Editing a Minibinder Against a Bacterial Microcystin-Dependent Protein

The target was a bacterial microcystin-dependent protein, or possibly one domain of it.

Target sequence: MEPFIGQIMLVGFNFAPRGWMTCEGQLLPISQYTALFSLLGTTYGGDGRTTFALPDMRGRAAIGMGHGPGLSSYTWGQKGGVENVTLNTLQIPNHSHNLNASPNAGTSATPNGNFIAKHQVTIERGNTVDGDSFTPDGTGVSPMNPASISSVGGNQSHENRQPYLASNYIIALVGIFPSRN

Starting binder sequence: MSEAEIRRRAERAERRLFRALKAAGWSDDEAREFVAEKMDYARRHGYSDEEAIALLNGIAREIEEMIFNQ

Predicted complex (target, then binder):
């Protein structure tokens, strides 16, 4: 079966057979590939006077152009997407962490490895008093020193790609000239 | 070359491309529109008359060759 000129095909071998070329964004002279140029124009690149480009499918997934219901619109030759993503603080779910405390009386003056605990002070032998250090009243609250809660996360990028298997896209340079009707 | 001679050559190139498209199975209206589109492309990109004629003849020649080799 003879292909349409400009037909793109996915093949399992790593070369383009006679009459085809790999889809690697090559610039082609208009004077030698004039019919193909009349179909592609400069959609994929080139100066449109002496050269035009083939599509570059390397590292790209193909999608249909146009506007599918409920989806975005895609113009012919549009490129998009990114291979890697680095999230920022606006891109993670809203979340918080609890600050836990003990209901028991404090036993240490050192914060390392301990909980905030009930404040008790011995003022003389046999006489211990409680400090009222906590309130359920939320009016007028303000944040403590932000360094009191350590940060984590390295802001590293991660791969933004579905599982893939690379094969070979080729485009027909010769064949049946397609009609629009 | 005279303006009239260039115009006649352009008209021949347009007719050649139209006939090649018809031979490739295009309807009259679509073939006419395609020829007009390529002439508009040439105009918008500053083609000389010679360059536009060469473009149309190049397209037509390649279509004719594809049909002959079918």
């Amino acid at each position: 079966m003879e292909p349409f000129i400009g037909q793109i095909m996915l093949v399992g071998f790593n070369f383009a057979p006679r009459g085809w070329m790999t889809c690697e964004g090559q610039l082609l002279p208009i004077s030698q590939y004039t019919a193909l140029f009349s179909l592609l124009g400069t959609t994929y690149g080139g100066d449109g006077r002496t050269t035009f480009a083939l599509p570059d499918m390397r590292g790209r997934a193909a999608i249909g152009m146009g506007h599918g219901p409920g989806l975005s619109s895609y113009t012919w030759g549009q490129k998009g997407g990114v291979e890697n993503v680095t999230l920022n603080t606006l891109q993670i779910p809203n979340h918080s962490h609890n600050l836990n405390a003990s209901p028991n009386a404090g036993t240490s003056a050192t914060p390392n490895g301990n909980f905030i605990a009930k404040h008790q002070v011995t003022i003389e032998r046999g006489n211990t008093v409680d400090g009222d250090s906590f309130t359920p009243d939320g009016t007028g609250v303000s944040p403590m020193n932000p360094a009191s809660i350590s940060s984590v996360g390295g802001n590293q990028s991660h791969e933004n790609r579905q599982p893939y298997l690379a094969s070979n896209y080729i485009i027909a340079l010769v064949g049946i000239f397609p009609s629009r009707n | 070359m005279s303006e009239a001679e260039i115009r006649r050559r352009a008209e021949r190139a347009e007719r050649r491309l139209f006939r090649a498209l018809k031979a490739a199975g295009w309807s009259d209206d679509e073939a006419r529109e395609f020829v007009a589109e390529k002439m508009d492309y040439a105009r918008r990109h500053g083609y000389s008359d010679e360059e536009a004629i060469a473009l149309l003849n190049g397209i037509a020649r390649e279509i004719e060759e594809m049909i002959f080799n079918q």

Every structure and outcome here was computed, and none was confirmed by experiment.

The first variant was A42M, at a helix 2 position of the binder where alanine had no steady contact with the target. For predicted binding, A42M was harmful, and the starting design remained the current lead. Methionine made no steady contact either. Elsewhere, binder G46 lost its backbone hydrogen bond to target R49, while others formed to target T34, S179 and N181. The larger side chain may have shifted the binder's fit, though the contacts did not clearly explain the loss.

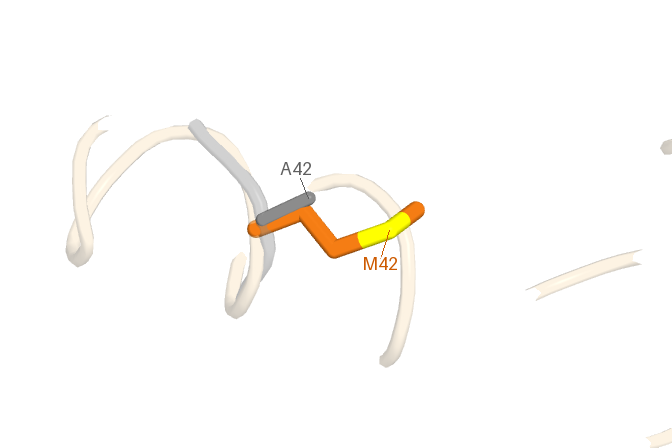
A42M, with no target residue near enough to draw; close-ups show the old side chain in gray, the new one in orange and target residues in blue. Each close-up shows one of several predicted models, with close polar atoms joined by dashes; the description keeps to bonds found in a majority of the models.

Next came F34R+E51V. Binder F34, in helix 2, had packed against target S38 and R180, and binder E51, in helix 3, had formed a salt bridge with target R49. The way I read the prediction, the pair was a large loss for binding. The variant could not be placed on the target with confidence. Putting a positive charge beside one target arginine and removing the negative partner of another could both have hurt, but their effects could not be separated.

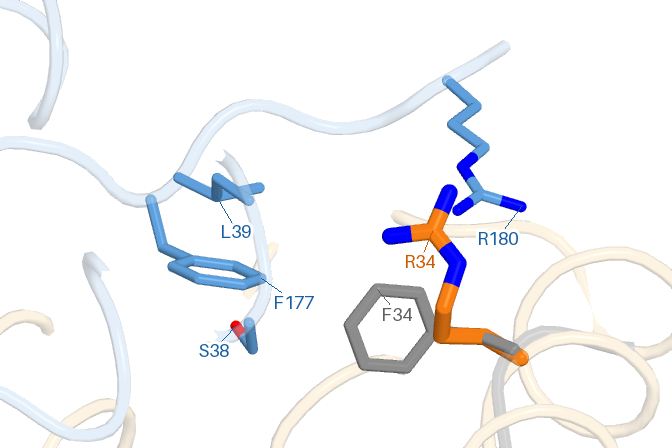
F34R, with the variant laid onto the earlier design's pose, beside target S38, L39, F177 and R180.

Y47F+E62S changed the loop after helix 2 and a position in helix 3. Binder Y47 had packed on target R49 and hydrogen-bonded to the backbone of target G48. Binder E62 had lain against target Y33, T34 and A35, hydrogen-bonding to the latter two. So here was the deal with this variant: it was predicted to bind far worse. No reliable pose emerged. Phenylalanine lacks the tyrosine hydroxyl and serine has less reach than glutamate, so either edit might have broken a polar anchor.

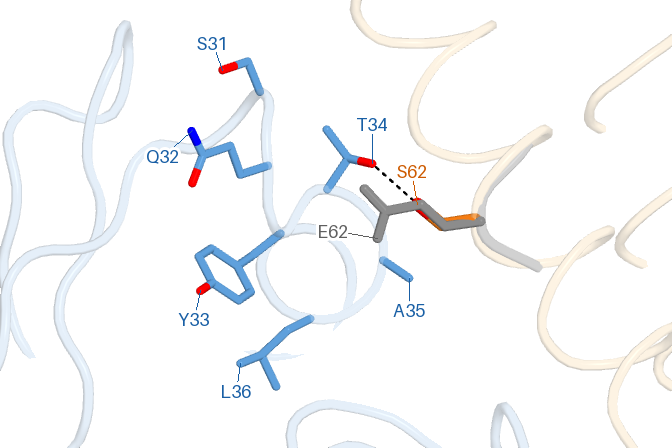
E62S beside the target stretch from S31 to L36.

E30D shortened an acidic residue in binder helix 2 that had packed against target R180 and formed a salt bridge with it. By the prediction, E30D probably made no difference to binding, and it was not kept. Aspartate still touched R180, without the salt bridge, and gained a hydrogen bond to target N181. This particular ion pair therefore seemed dispensable.

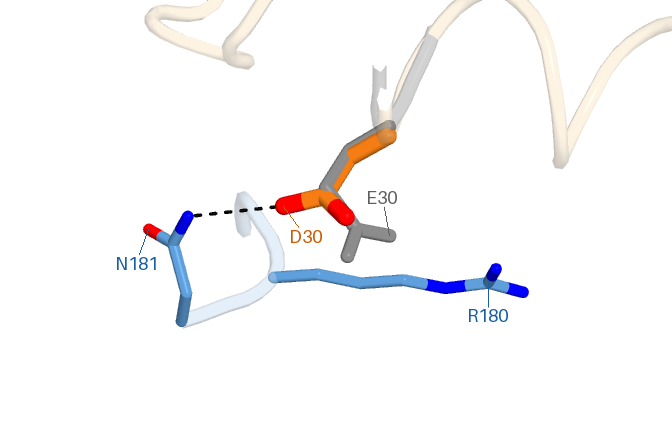
E30D beside target R180 and N181.

Y41F removed a hydroxyl from binder helix 2, where the tyrosine had packed on target F37 and G48 and hydrogen-bonded to the G48 backbone. The edit boosted predicted affinity for the target, and the variant became the current lead. Phenylalanine kept the packing without the hydrogen bond, and binder H45 now also lay against target G48. The ring was apparently what mattered here. A hydroxyl must shed water to enter an interface, and its hydrogen bond may not have repaid that cost.

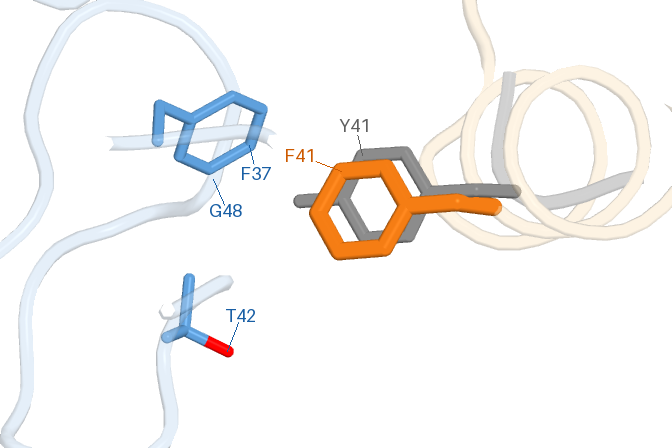
Y41F beside target F37, T42 and G48.

Y47M replaced the binder's loop tyrosine, which had rested on target R49 and hydrogen-bonded to the backbone of target G48. For modelled binding, Y47M was very harmful. The prediction no longer settled on a trustworthy pose. Methionine offers neither a flat ring to lay against arginine nor a hydroxyl, and either could have been missed. Since this edit came alone, it showed that the position was sensitive in its own right.

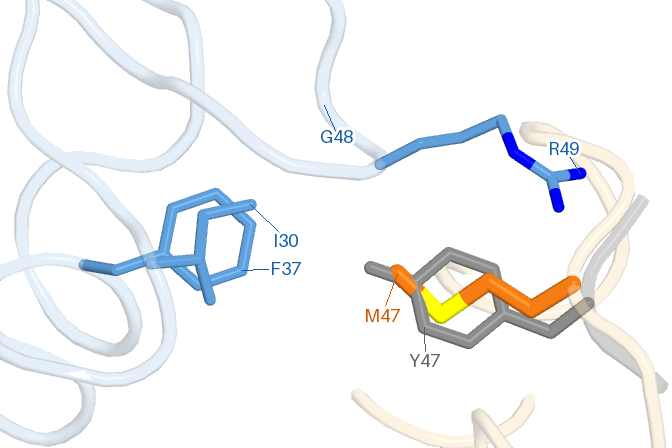
Y47M beside target I30, F37, G48 and R49.

F34E put an acid in place of the binder phenylalanine that, in the current lead, packed on target S38. As I read the computed result, F34E was a large loss for binding. Glutamate touched target F177 and formed a salt bridge with target R180, but no longer touched S38. A complementary charge apparently could not substitute for a large nonpolar ring at this spot.

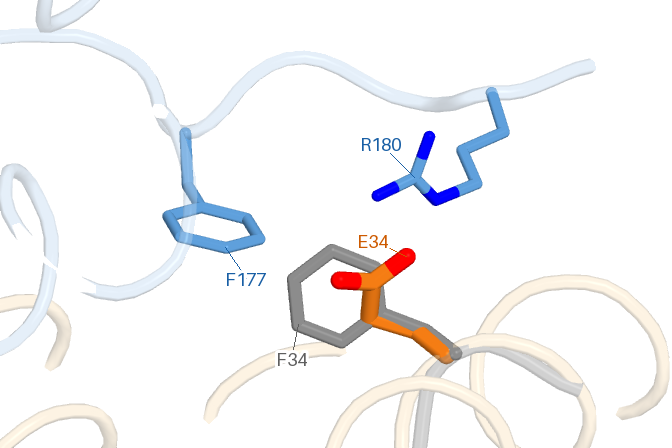
F34E, with the old binder laid onto the new pose, beside target F177 and R180.

L21F enlarged a residue in binder helix 1 that had packed on target F177. The upshot for this variant was that it was expected to bind far worse. The new ring still touched F177, while binder F34 picked up target R180 and the backbone of binder G58 hydrogen-bonded to target T34. These contacts did not account for the result. Perhaps the rigid ring fitted poorly in a space suited to leucine.

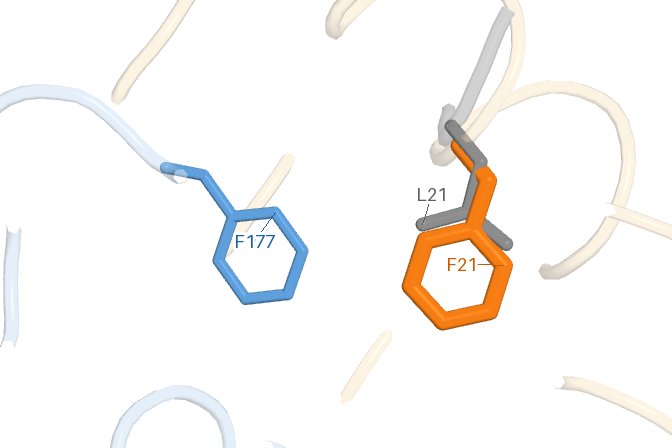
L21F beside target F177.

E37K reversed the charge of a residue in binder helix 2 that had formed a salt bridge with target R180. Going by the model, E37K probably impaired binding severely. Lysine now sat close to the arginine, so attraction had likely turned into repulsion. Whereas E30D had kept a negative charge near R180, this edit supplied a positive one.

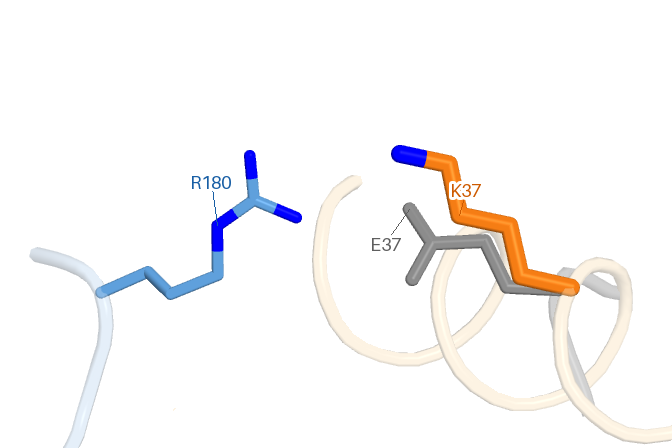
E37K beside target R180.

K38F replaced a lysine in binder helix 2 that had packed on target S38 and hydrogen-bonded to its backbone. The edit badly compromised predicted affinity. The ring packed on target F37 instead, binder F41 lost touch with target G48, and binder L55 gained contact with target I30 and T34, as did binder F34 with target R180. Phenylalanine cannot donate a side-chain hydrogen bond to a backbone carbonyl, and the extra packing apparently did not compensate.

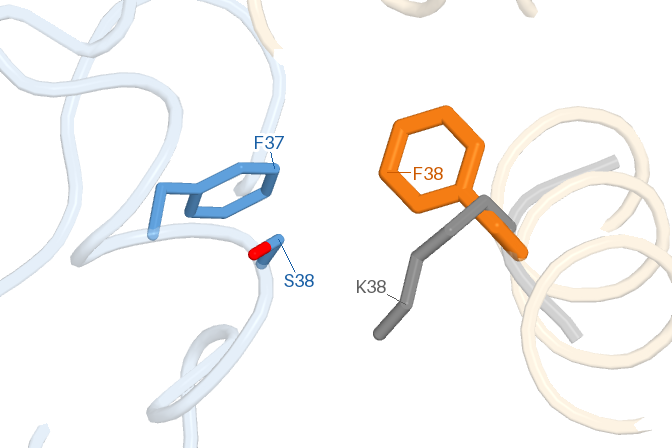
K38F beside target F37 and S38.

F34Q+Y47D replaced two binder aromatics, F34 against target S38 and Y47 against target G48 and R49. For predicted binding, the pair was very harmful. No dependable pose was found. Neither edit could be blamed individually, but the result agreed with the earlier single edits, in which losing either ring had been costly. An acid near target R49 was not enough to rescue this variant.

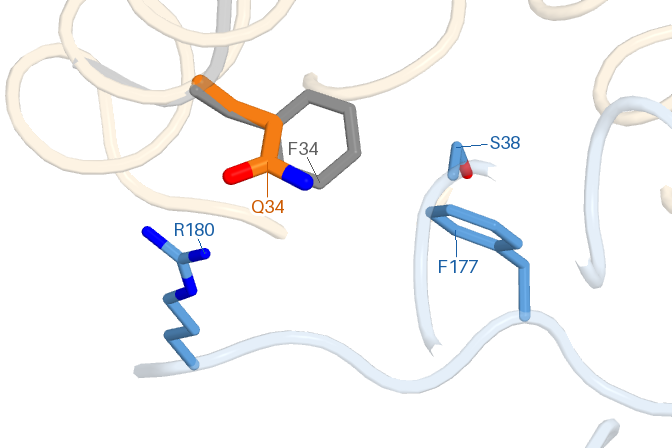
F34Q, with the variant laid onto the earlier design's pose, beside target S38, F177 and R180.

F41Y+M66I restored the binder's original tyrosine and changed a methionine in helix 3. Binder F41 had packed on target F37 and G48, and binder M66 on target I5. The way I saw the prediction, this was a large loss for binding. Tyrosine regained its hydrogen bond to target G48, binder H45 lost its packing there, and isoleucine still touched target I5. Undoing Y41F presumably explained part of the drop. The stiffer, branched isoleucine may have added to it, although M66I was never tried on the current lead alone.

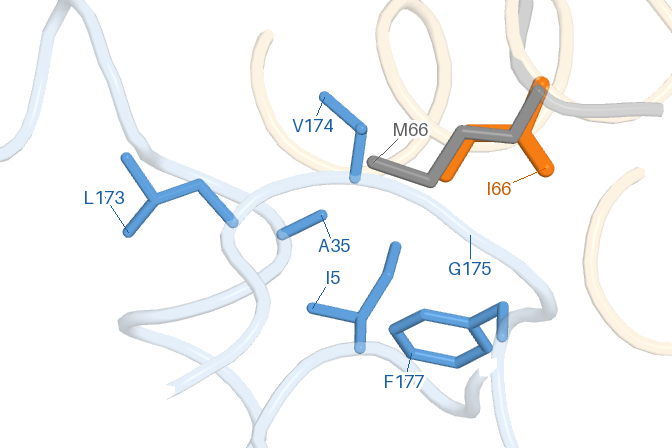
M66I beside target I5, A35, L173, V174, G175 and F177.

L17F+H45Y introduced aromatic side chains in binder helices 1 and 2. Binder L17 had no steady target contact, while binder H45 had packed on target G48 and hydrogen-bonded through its backbone to target R49. Here was the deal with this variant: it was predicted to bind better, and it became the current lead. Y45 kept the histidine's contacts and added a hydrogen bond to target T42. F17 stayed off the target, but binder F34 now packed on target F177 and R180. The tyrosine's longer reach may have helped, or F17 may have adjusted the binder's internal packing, so the credit belonged to the pair.

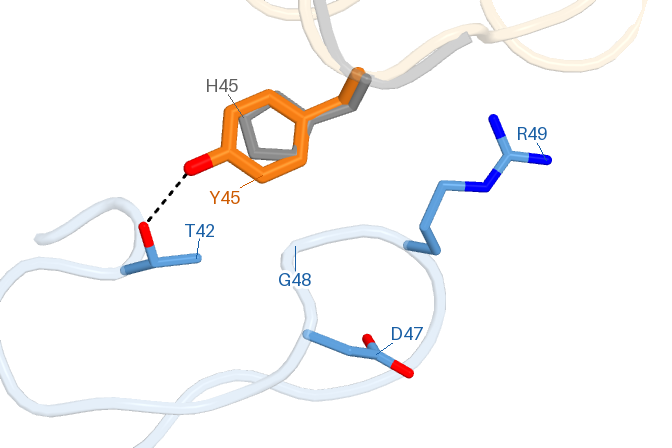
H45Y beside target T42, D47, G48 and R49.

S48T changed a binder loop residue that had no steady contact with the target. According to the model, S48T probably made no difference to binding, and it was not carried forward. Threonine also stayed clear of the target, so its extra methyl group presumably had little to act on.

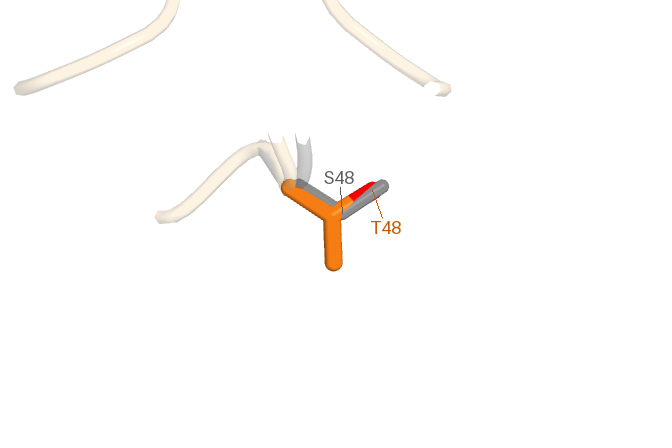
S48T, with no target residue near enough to draw.

S27G+E62P altered the loop after helix 1 and a position in helix 3. Binder S27 had hydrogen-bonded to target N181, and binder E62 had packed along target Y33 to A35, with hydrogen bonds to T34 and A35. The pair sharply compromised predicted affinity. Glycine made no steady contact, and proline touched only target A35. Both sites lost their hydrogen bonds, and proline may also have distorted the helix, but the individual costs remained unknown.

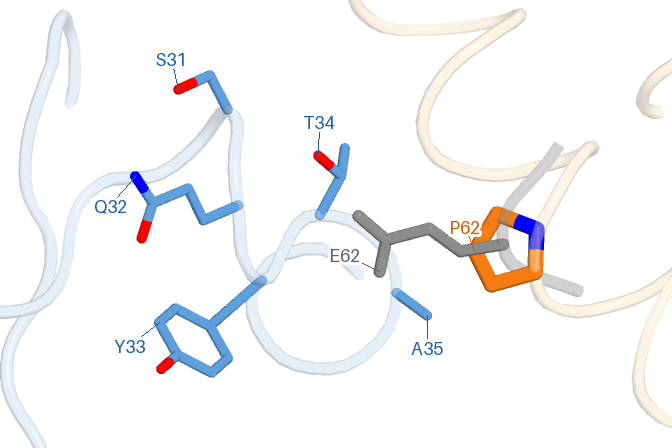
E62P beside the target stretch from S31 to A35.

E30D was then tried on the current lead, where binder E30 still packed on target R180 and formed a salt bridge with it. For predicted binding, E30D was inconsequential, and it was not kept. Aspartate retained the packing but not the salt bridge, and binder G25 and S27 lost their backbone hydrogen bonds to target N181. As before, the position seemed to tolerate a shorter acid.

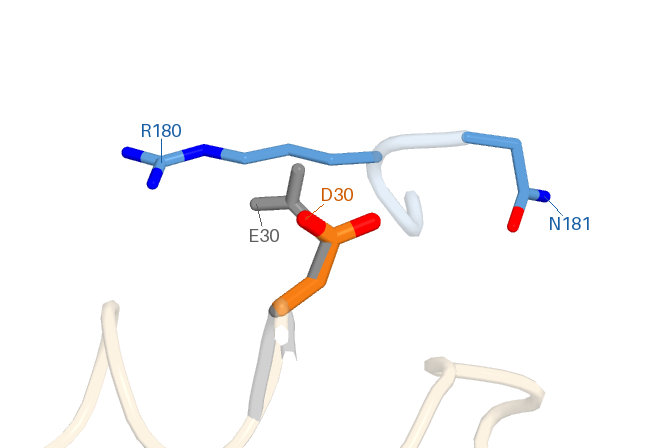
E30D beside target R180 and N181.

The best design overall carried L17F+Y41F+H45Y. It had a confidently modelled interface and was predicted to bind far better than the starting design.

Final binder sequence: MSEAEIRRRAERAERRFFRALKAAGWSDDEAREFVAEKMDFARRYGYSDEEAIALLNGIAREIEEMIFNQ

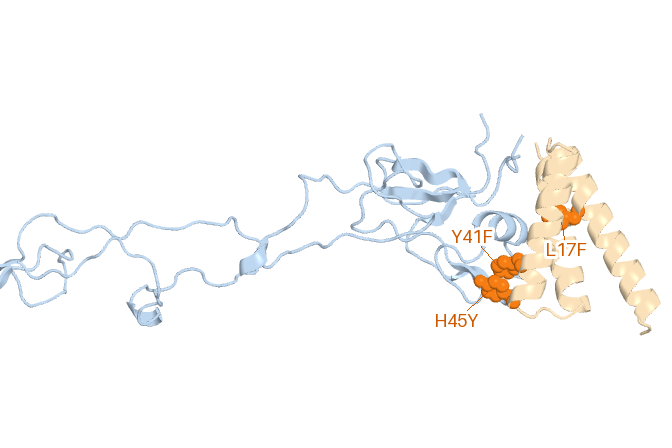
The whole final complex, with the target in pale blue, the binder in pale orange and the side chains that differ from the start as orange spheres.

Around target F37, G48 and R49, the predictions favored aromatic side chains on the binder: phenylalanine over tyrosine at 41, tyrosine at 47, and tyrosine at 45, reaching target T42, when accompanied by binder F17. Around target S38, F177 and R180, they favored a binder with leucine at 21, phenylalanine at 34, an acid at 37 and a hydrogen-bonding lysine at 38, while either acid served at 30. Binder S27, E51, E62 and M66 also looked worth keeping, though they were changed only in pairs.

The predictions argued against positive charge near target R180, against giving up the rings at binder 34 or 47, and against extra bulk at binder 21 or 42. A new salt bridge or hydrogen bond did not by itself make a better design, and the favored ones kept their aromatic packing and polar anchors together.